Engineer: The target is a Barstar family protein from an Erysipelotrichia bacterium.

Target sequence: MNIYILNGKMFTTKKEAYSYLKRILPLPTYFSNNLDSLYDCLVDYLQNATIILINQKDLLDNLNDYGKNIIDVFEDVTKNVENFTFIKQ

Starting nanobody, numbered sequentially along the chain: QVQLQESGGGLVQPGGSLRLSCAASGSLFKLYIMGWYRQAPGKQREQVATIMRYEGTEYADSVKGRFTISRDNAKNTVYLQMNSLKPEDTAVYYCNADGGVVRLGGETSWGQGTQVTVSS

Computed backbone of the complex, before any changes:
């Protein structure tokens, strides 16, 4: 079981969000910095993982609807992968 | 298993437009990769357009700039707007839903098809 902590304060722009995600998560080199690639990579590579998002308000304040879509990707992965947990604080 | 129902086909003159709709059953529509395929008499079924879960789309070269795929997850519906239609676009158009998760045994569903005929 791997635990990854994502800090919403680090999601300042779309570009910085993907740079940050690549630093924290073990995403493969073919990750294409978009929501569809993020979904596929999480499903394929982050099995048996717990993702804890702290400061979600900052993520939403910085990225608005795109921030909601990022959160939706993580939530949607929980619907398709039994050993993937997503916690928002 | 998702059930798919196409509509919007018909007879149209060259240069005309049609909008195809595909209604899907099921609460997991958002998680499917949706697409439109077509098959003309005597030819193999070919991809026309695909729309990913969140933001990606893909088009066959022969329809780029003329056709637009879109989806409305609230209505469990995918659309194909077809503009500047040509006789070569004449085919039966099929809606496709692909669950995409190979590890969990991906689920693929097809509609019954809707005829598009482009003729003078």
């Amino acid at each position: 079981m791997n635990i990854y902590i994502l800090n919403g304060k680090m999601f300042t722009t779309k570009k910085e969000a993907y740079s940050y995600l690549k630093r924290i998560l073990p995403l493969p080199t073919y990750f294409s910095n978009n929501l569809d690639s993020l979904y596929d990579c999480l499903v394929d590579y982050l099995q048996n993982a717990t993702i804890i998002l702290i400061n979600q308000k900052d993520l939403l304040d910085n990225l608005n609807d795109y921030g909601k879509n990022i959160i939706d990707v993580f939530e949607d992965v929980t619907k398709n992968v039994e050993n993937f947990t997503f916690i928002k604080q | 298993q998702v059930q798919l129902q196409e509509s919007g086909g018909g007879l149209v003159q060259p240069g005309g437009s049609l909008r195809l709709s595909c209604a899907a059953s099921g609460s997991l529509f958002k998680l499917y990769i949706m697409g439109w395929y077509r098959q003309a008499p005597g030819k193999q079924r070919e991809q026309v357009a695909t729309i990913m879960r969140y933001e990606g789309t893909e088009y066959a070269d022969s329809v780029k700039g003329r056709f637009t795929i879109s989806r409305d997850n609230a209505k469990n519906t995918v659309y194909l707007q077809m503009n500047s239609l040509k006789p070569e676009d004449t085919a039966v158009y099929y809606c496709n839903a692909d669950g995409g998760v190979v590890r969990l045994g991906g689920e693929t569903s097809w509609g019954q098809g809707t005829q598009v005929t482009v003729s003078s």

All structures and outcomes here are computed predictions, with nothing measured experimentally.

What does Arg53Phe in the binder's CDR2 do?

Analyst: Predicted binding is far weaker. Arg53 forms a salt bridge with the target's Asp40, lies against its Tyr39 and hydrogen-bonds through its backbone to its Asp36. With phenylalanine, the binder has no reliable placement, perhaps because a neutral ring cannot pair with Asp40.

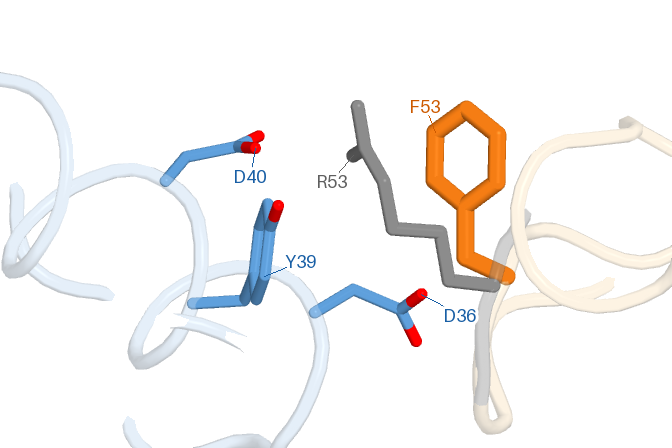
Arg53Phe beside target Asp36, Tyr39 and Asp40, with the old side chain gray, the new one orange and target residues blue. Dashes in these pictures mark polar contacts in a single prediction; the text counts only contacts that most of the models share.

Engineer: And a polar residue there, Arg53Asn?

Analyst: That is also predicted to destabilize the complex severely, leaving the binding mode uncertain. Asparagine can hydrogen-bond, but it lacks arginine's reach and charge.

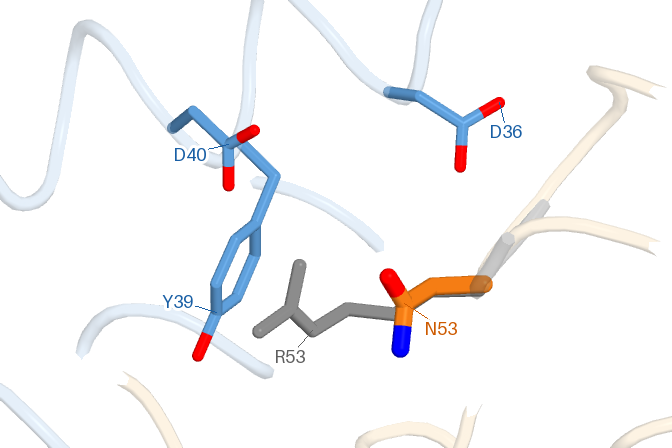
Arg53Asn with target Asp36, Tyr39 and Asp40.

Engineer: What about Arg53Ser together with Arg103His in CDR3?

Analyst: Computed binding goes down. Ser53 keeps the backbone bond to the target's Asp36 but loses Tyr39 and Asp40. His103 rests on the target's Tyr39, whereas Arg103 touched its Gln47 and bonded to its Val43 backbone. The binder shifts, pulling its Leu31 off the target's Asp76, and its Val101 and Leu104 off Asn80. Neither change can be blamed alone.

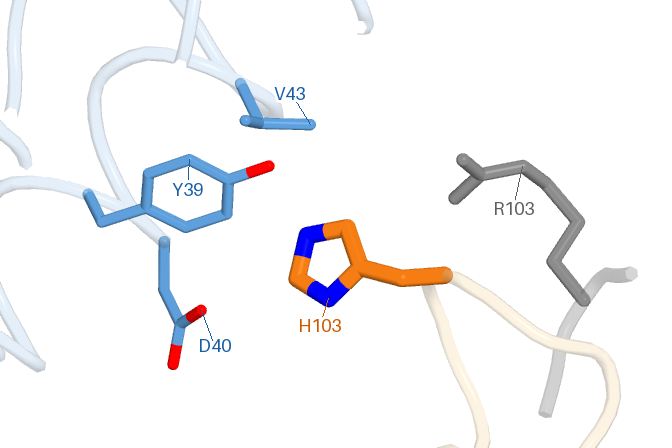
Arg103His near target Tyr39, Asp40 and Val43, with the old binder laid onto the new pose.

Engineer: How does Val101Gly in CDR3 fare?

Analyst: It comes out ahead in the prediction and becomes the current lead. Val101 touched the target's Val43 and Asn80, while glycine makes no lasting contact. However, the backbone of the binder's Arg103 gains a hydrogen bond to Asn80. Glycine's small size and flexibility may let the loop settle more favorably.

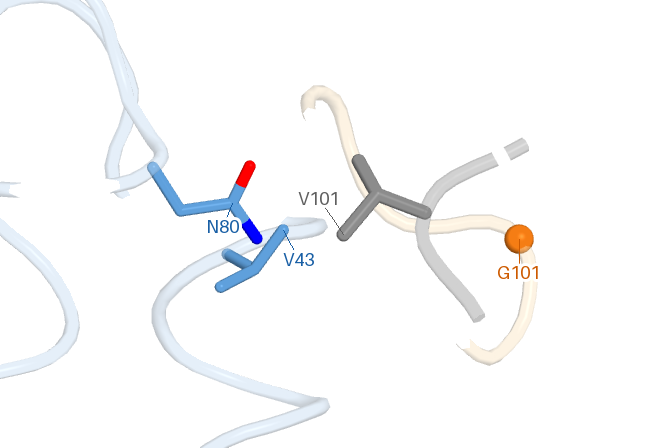
Val101Gly with target Val43 and Asn80.

Engineer: With Gly101 in place, what does Lys30Arg in CDR1 do?

Analyst: Predicted binding is about the same, so the current lead keeps lysine. Both side chains form salt bridges with the target's Asp72 and Asp76, and either positive group seems to serve. Arginine also comes near the like charge of the target's Lys79.

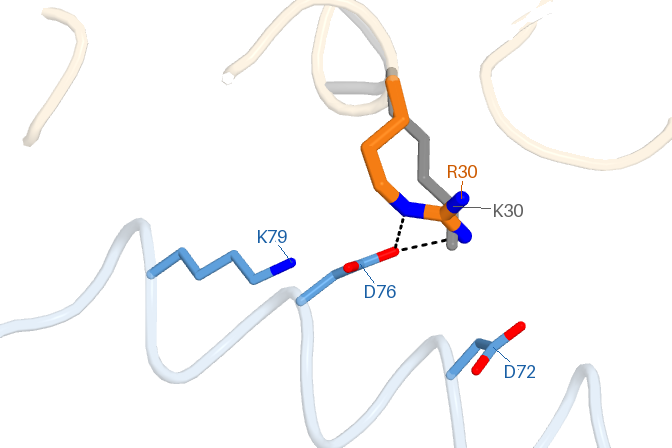
Lys30Arg with target Asp72, Asp76 and Lys79.

Engineer: And Leu28Asn, also in CDR1?

Analyst: Computed binding is essentially unchanged, and the change is not kept. Neither residue makes steady contact with the target, which probably explains the indifference.

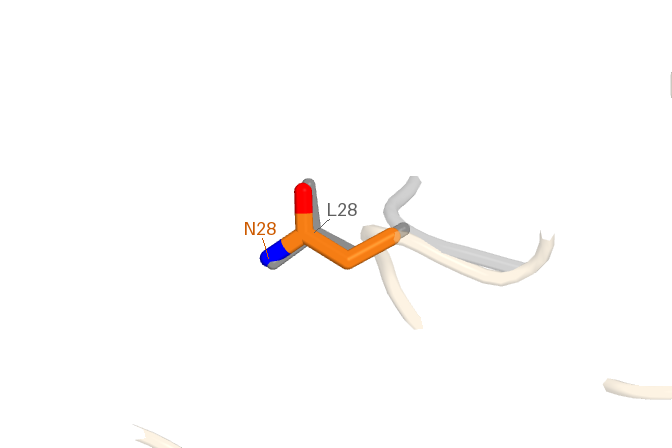
Leu28Asn, with no target residue close enough to be drawn.

Engineer: What happens with Met52Ser in CDR2?

Analyst: The design falls behind in the prediction. Methionine lies against the target's Asp36. Serine hydrogen-bonds to it instead, and the binder's Arg53 gains a salt bridge there. But the binder loses Tyr54's backbone bond to Asp36, Glu55's bond to the target's Tyr66 and Lys30's salt bridge to Asp72. Methionine's bulk may hold the surrounding contacts in register.

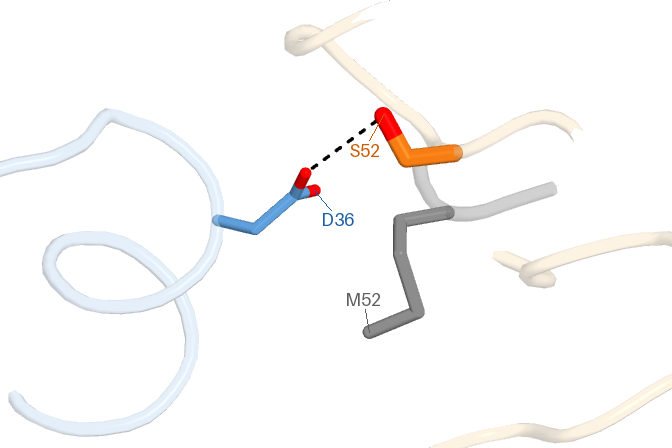
Met52Ser with target Asp36.

Engineer: What about Leu31Ile in CDR1 with Glu55Asp in CDR2?

Analyst: Computed binding drops sharply. Ile31 touches the target's Tyr39 and Asp76, just as leucine does. Asp55 keeps its charge but loses glutamate's hydrogen bonds to the target's Tyr66 and Leu35 backbone. That suggests the shorter side chain cannot reach them, though this design does not separate the two changes.

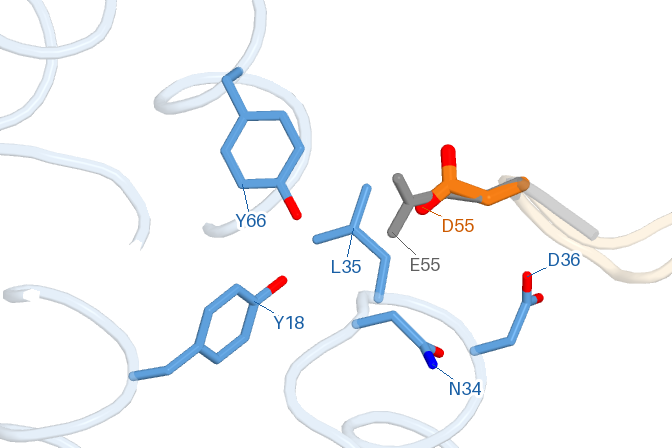
Glu55Asp with target Tyr18, Asn34, Leu35, Asp36 and Tyr66.

Engineer: How does the binder do with Arg53Tyr?

Analyst: Predicted binding is much weaker, and no dependable pose emerges. Tyrosine offers a ring and a hydroxyl, but like the other replacements here, it cannot make the salt bridge to the target's Asp40.

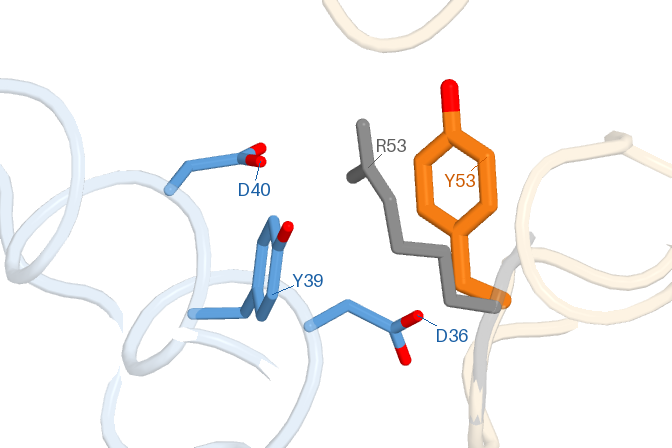
Arg53Tyr with target Asp36, Tyr39 and Asp40.

Engineer: And Arg103Trp in CDR3?

Analyst: It is predicted to destabilize the complex. In the current lead, Arg103 touches the target's Asn80 and bonds to it through its backbone. Tryptophan keeps the touch but loses the bond, possibly because its rigid bulk displaces the loop.

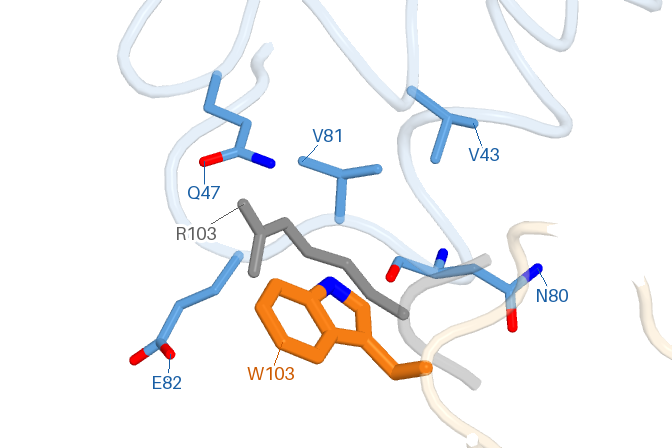
Arg103Trp with target Val43, Gln47, Asn80, Val81 and Glu82.

Engineer: What does Tyr54Phe in CDR2 do?

Analyst: Computed binding falls steeply. Tyr54 nestles among the target's Leu35, Asp36, Tyr39 and Val73, with a backbone hydrogen bond to Asp36 and a side-chain one to Asp76. Phenylalanine lacks only the hydroxyl, yet the binder can no longer be placed with confidence. The bond to Asp76 therefore looks important.

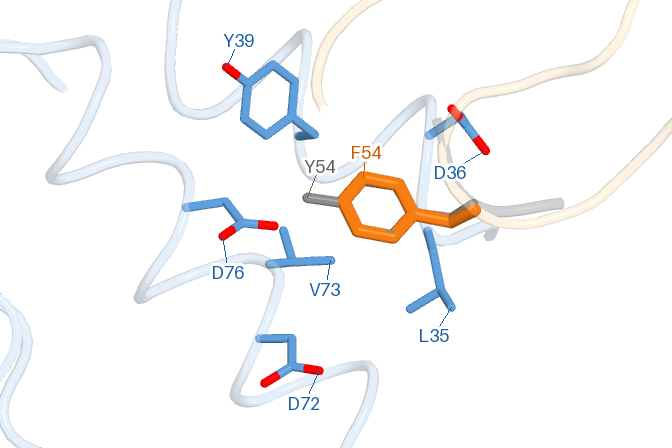
Tyr54Phe with target Leu35, Asp36, Tyr39, Asp72, Val73 and Asp76.

Engineer: What about Lys30Trp with Tyr54Thr?

Analyst: This design comes out far behind in the prediction, without a settled pose. Tryptophan lacks the charge that pairs with the target's Asp72 and Asp76. Threonine has a hydroxyl but is probably too short to stand in for tyrosine. Either change could be responsible.

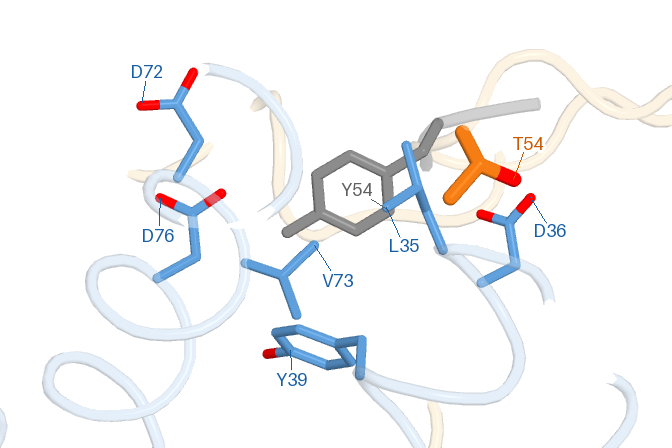
Tyr54Thr, laid onto the earlier design's pose, with target Leu35, Asp36, Tyr39, Asp72, Val73 and Asp76.

Engineer: The binder's Glu55 sits near the target's negatively charged Asp36. How does Glu55Leu fare?

Analyst: Predicted binding is weaker. Leucine removes that like-charge pairing and touches the target's Leu35 and Tyr66, but glutamate's hydrogen bonds are gone. The binder's Arg53 gains a salt bridge to Asp36, and its Arg103 trades a backbone bond to Asn80 for one to Asp44. Meanwhile its Gly56 loses a backbone bond to Asp36, and its Lys30 loses Asp72. Glutamate's bonds seem to outweigh the repulsion.

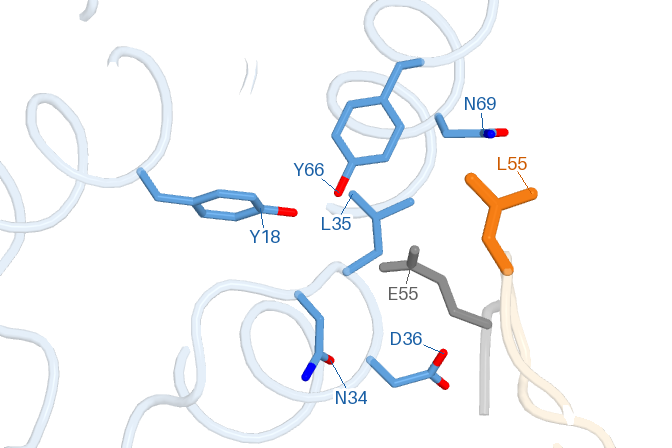
Glu55Leu with target Tyr18, Asn34, Leu35, Asp36, Tyr66 and Asn69.

Engineer: And Tyr54Asp together with Glu55Tyr?

Analyst: The pair is predicted to destabilize the complex greatly, and no trustworthy pose remains. Asp54 would replace a ring with negative charge near the target's Asp36 and Asp76, while Tyr55 removes the carboxylate that bonds to its Leu35 and Tyr66. Their separate effects are unknown.

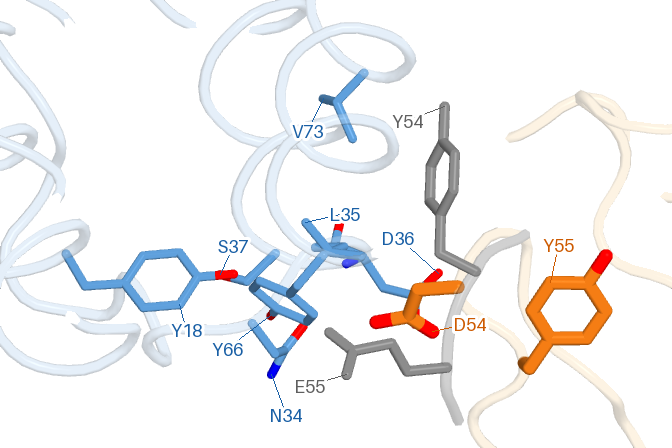
Tyr54Asp and Glu55Tyr, laid onto the earlier design's pose, with target Tyr18, Asn34, Leu35, Asp36, Ser37, Tyr66 and Val73.

Engineer: What about Tyr54His with Gly56Ile, both in CDR2?

Analyst: Computed binding goes down a long way, and the binder's position becomes unclear. Histidine is shorter than tyrosine and may not reach the target's Asp76. Isoleucine could strain the loop where Gly56's backbone bonds to the target's Asp36. Neither explanation is tested on its own here.

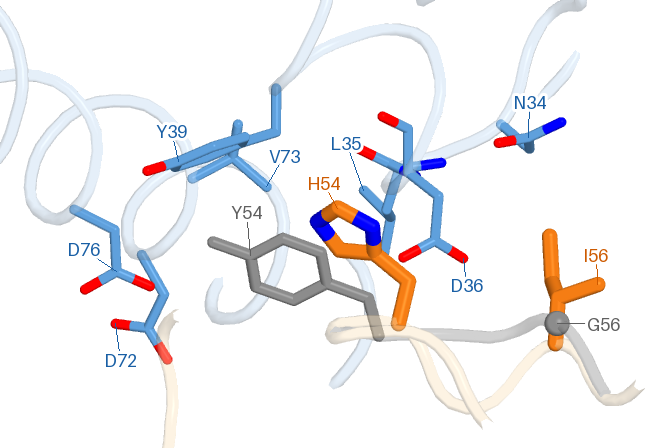
Tyr54His and Gly56Ile, laid onto the earlier design's pose, with target Asn34, Leu35, Asp36, Tyr39, Asp72, Val73 and Asp76.

Engineer: What happens when Lys30Arg is combined with Val102Arg in CDR3?

Analyst: Predicted binding is stronger, and the current lead now carries both changes along with Gly101. Arg30 keeps the salt bridges to the target's Asp72 and Asp76. Val102 only grazed the target's Asn80, whereas the longer Arg102 lies against its Val43 and Gln47. The binder's Arg103 also gains a hydrogen bond to the target's Lys79 backbone. Since Lys30Arg alone made no clear difference, Val102Arg probably supplies the gain, though the two could cooperate.

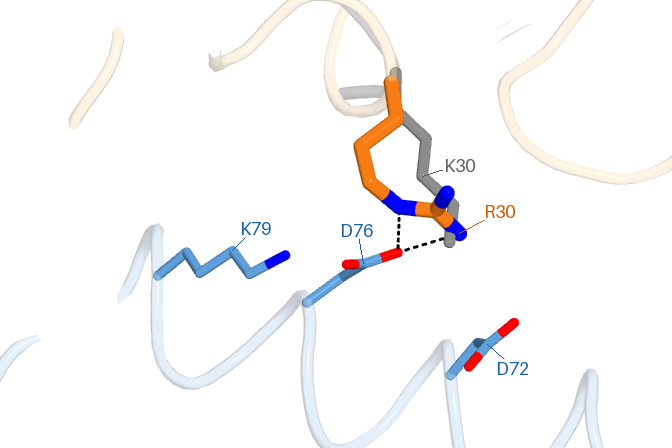
Lys30Arg with target Asp72, Asp76 and Lys79.

Engineer: From that design, what does Glu55Phe do?

Analyst: It lands far behind in the prediction. Phenylalanine holds none of glutamate's contacts with the target's Leu35, Asp36 and Tyr66. The binder's Arg53 gains a salt bridge to Asp36, but its Gly56 loses the bond there, its Arg102 leaves Gln47 and its Arg103 loses the bond to Lys79. A bulky ring without hydrogen-bonding groups seems to unsettle both loops.

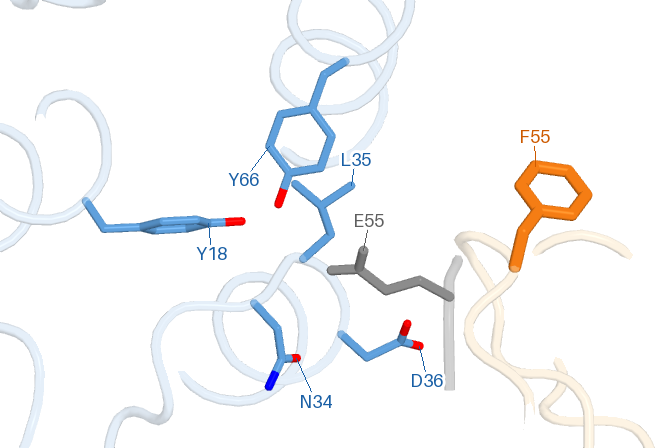
Glu55Phe with target Tyr18, Asn34, Leu35, Asp36 and Tyr66.

Engineer: And Tyr54Met in the binder?

Analyst: Predicted binding is far weaker, with no convincing pose. Methionine is hydrophobic enough to suit the target's Leu35 and Val73, but it has neither tyrosine's ring nor a hydroxyl for Asp76.

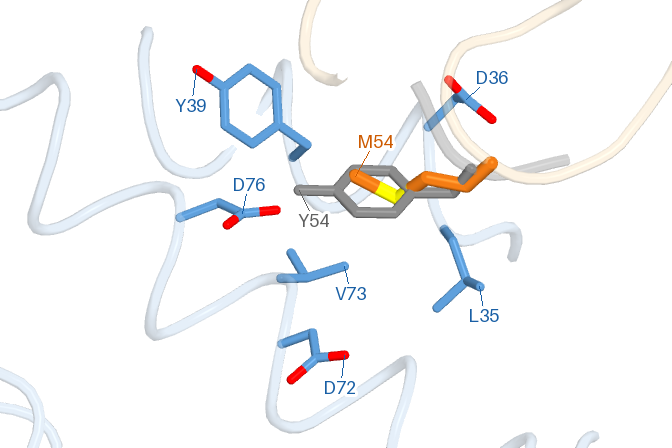
Tyr54Met with target Leu35, Asp36, Tyr39, Asp72, Val73 and Asp76.

Engineer: Which design is best overall?

Analyst: The one carrying Lys30Arg, Val101Gly and Val102Arg. Its predicted binding is far stronger than the starting nanobody's, although confidence in the modelled interface is only moderate.

Final sequence: QVQLQESGGGLVQPGGSLRLSCAASGSLFRLYIMGWYRQAPGKQREQVATIMRYEGTEYADSVKGRFTISRDNAKNTVYLQMNSLKPEDTAVYYCNADGGGRRLGGETSWGQGTQVTVSS

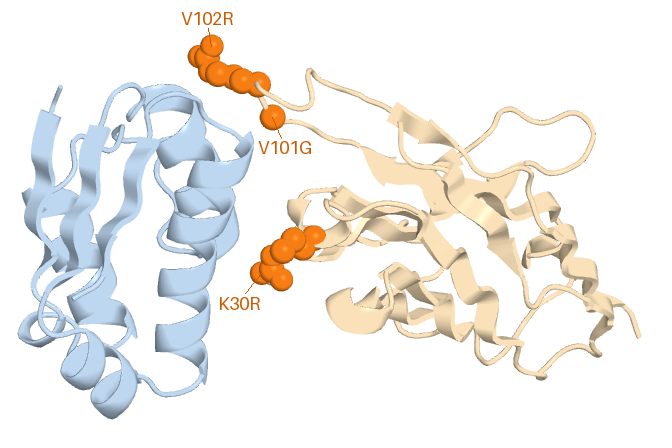
The whole final complex, with the target pale blue, the binder pale orange and side chains that differ from the start as orange spheres.

Engineer: What does this target want from a binder?

Analyst: The predictions favor an intact CDR2 against the acidic surface around the target's Asp36. That means binder Arg53 for the salt bridge to Asp40, Tyr54 with both its ring and its hydroxyl bond to Asp76, and Glu55 reaching Tyr66 and the Leu35 backbone. Met52 is preferred to serine, and Gly56 adds a backbone bond to Asp36.

In the binder's CDR1, lysine or arginine at position 30 pairs with the target's Asp72 and Asp76, and Leu31 rests on Tyr39 and Asp76. CDR3 is where the predicted gains appear to arise, with glycine at 101, a long arginine at 102 against the target's Val43 and Gln47, and Arg103 bonding to its Lys79 and Asn80.

The predictions argue against removing the charge at binder position 53, replacing Tyr54 even with phenylalanine, and putting hydrophobic side chains at 55 or tryptophan at 103. They also disfavor gaining a new contact with the target's Asp36 at the expense of the hydrogen bonds already around it.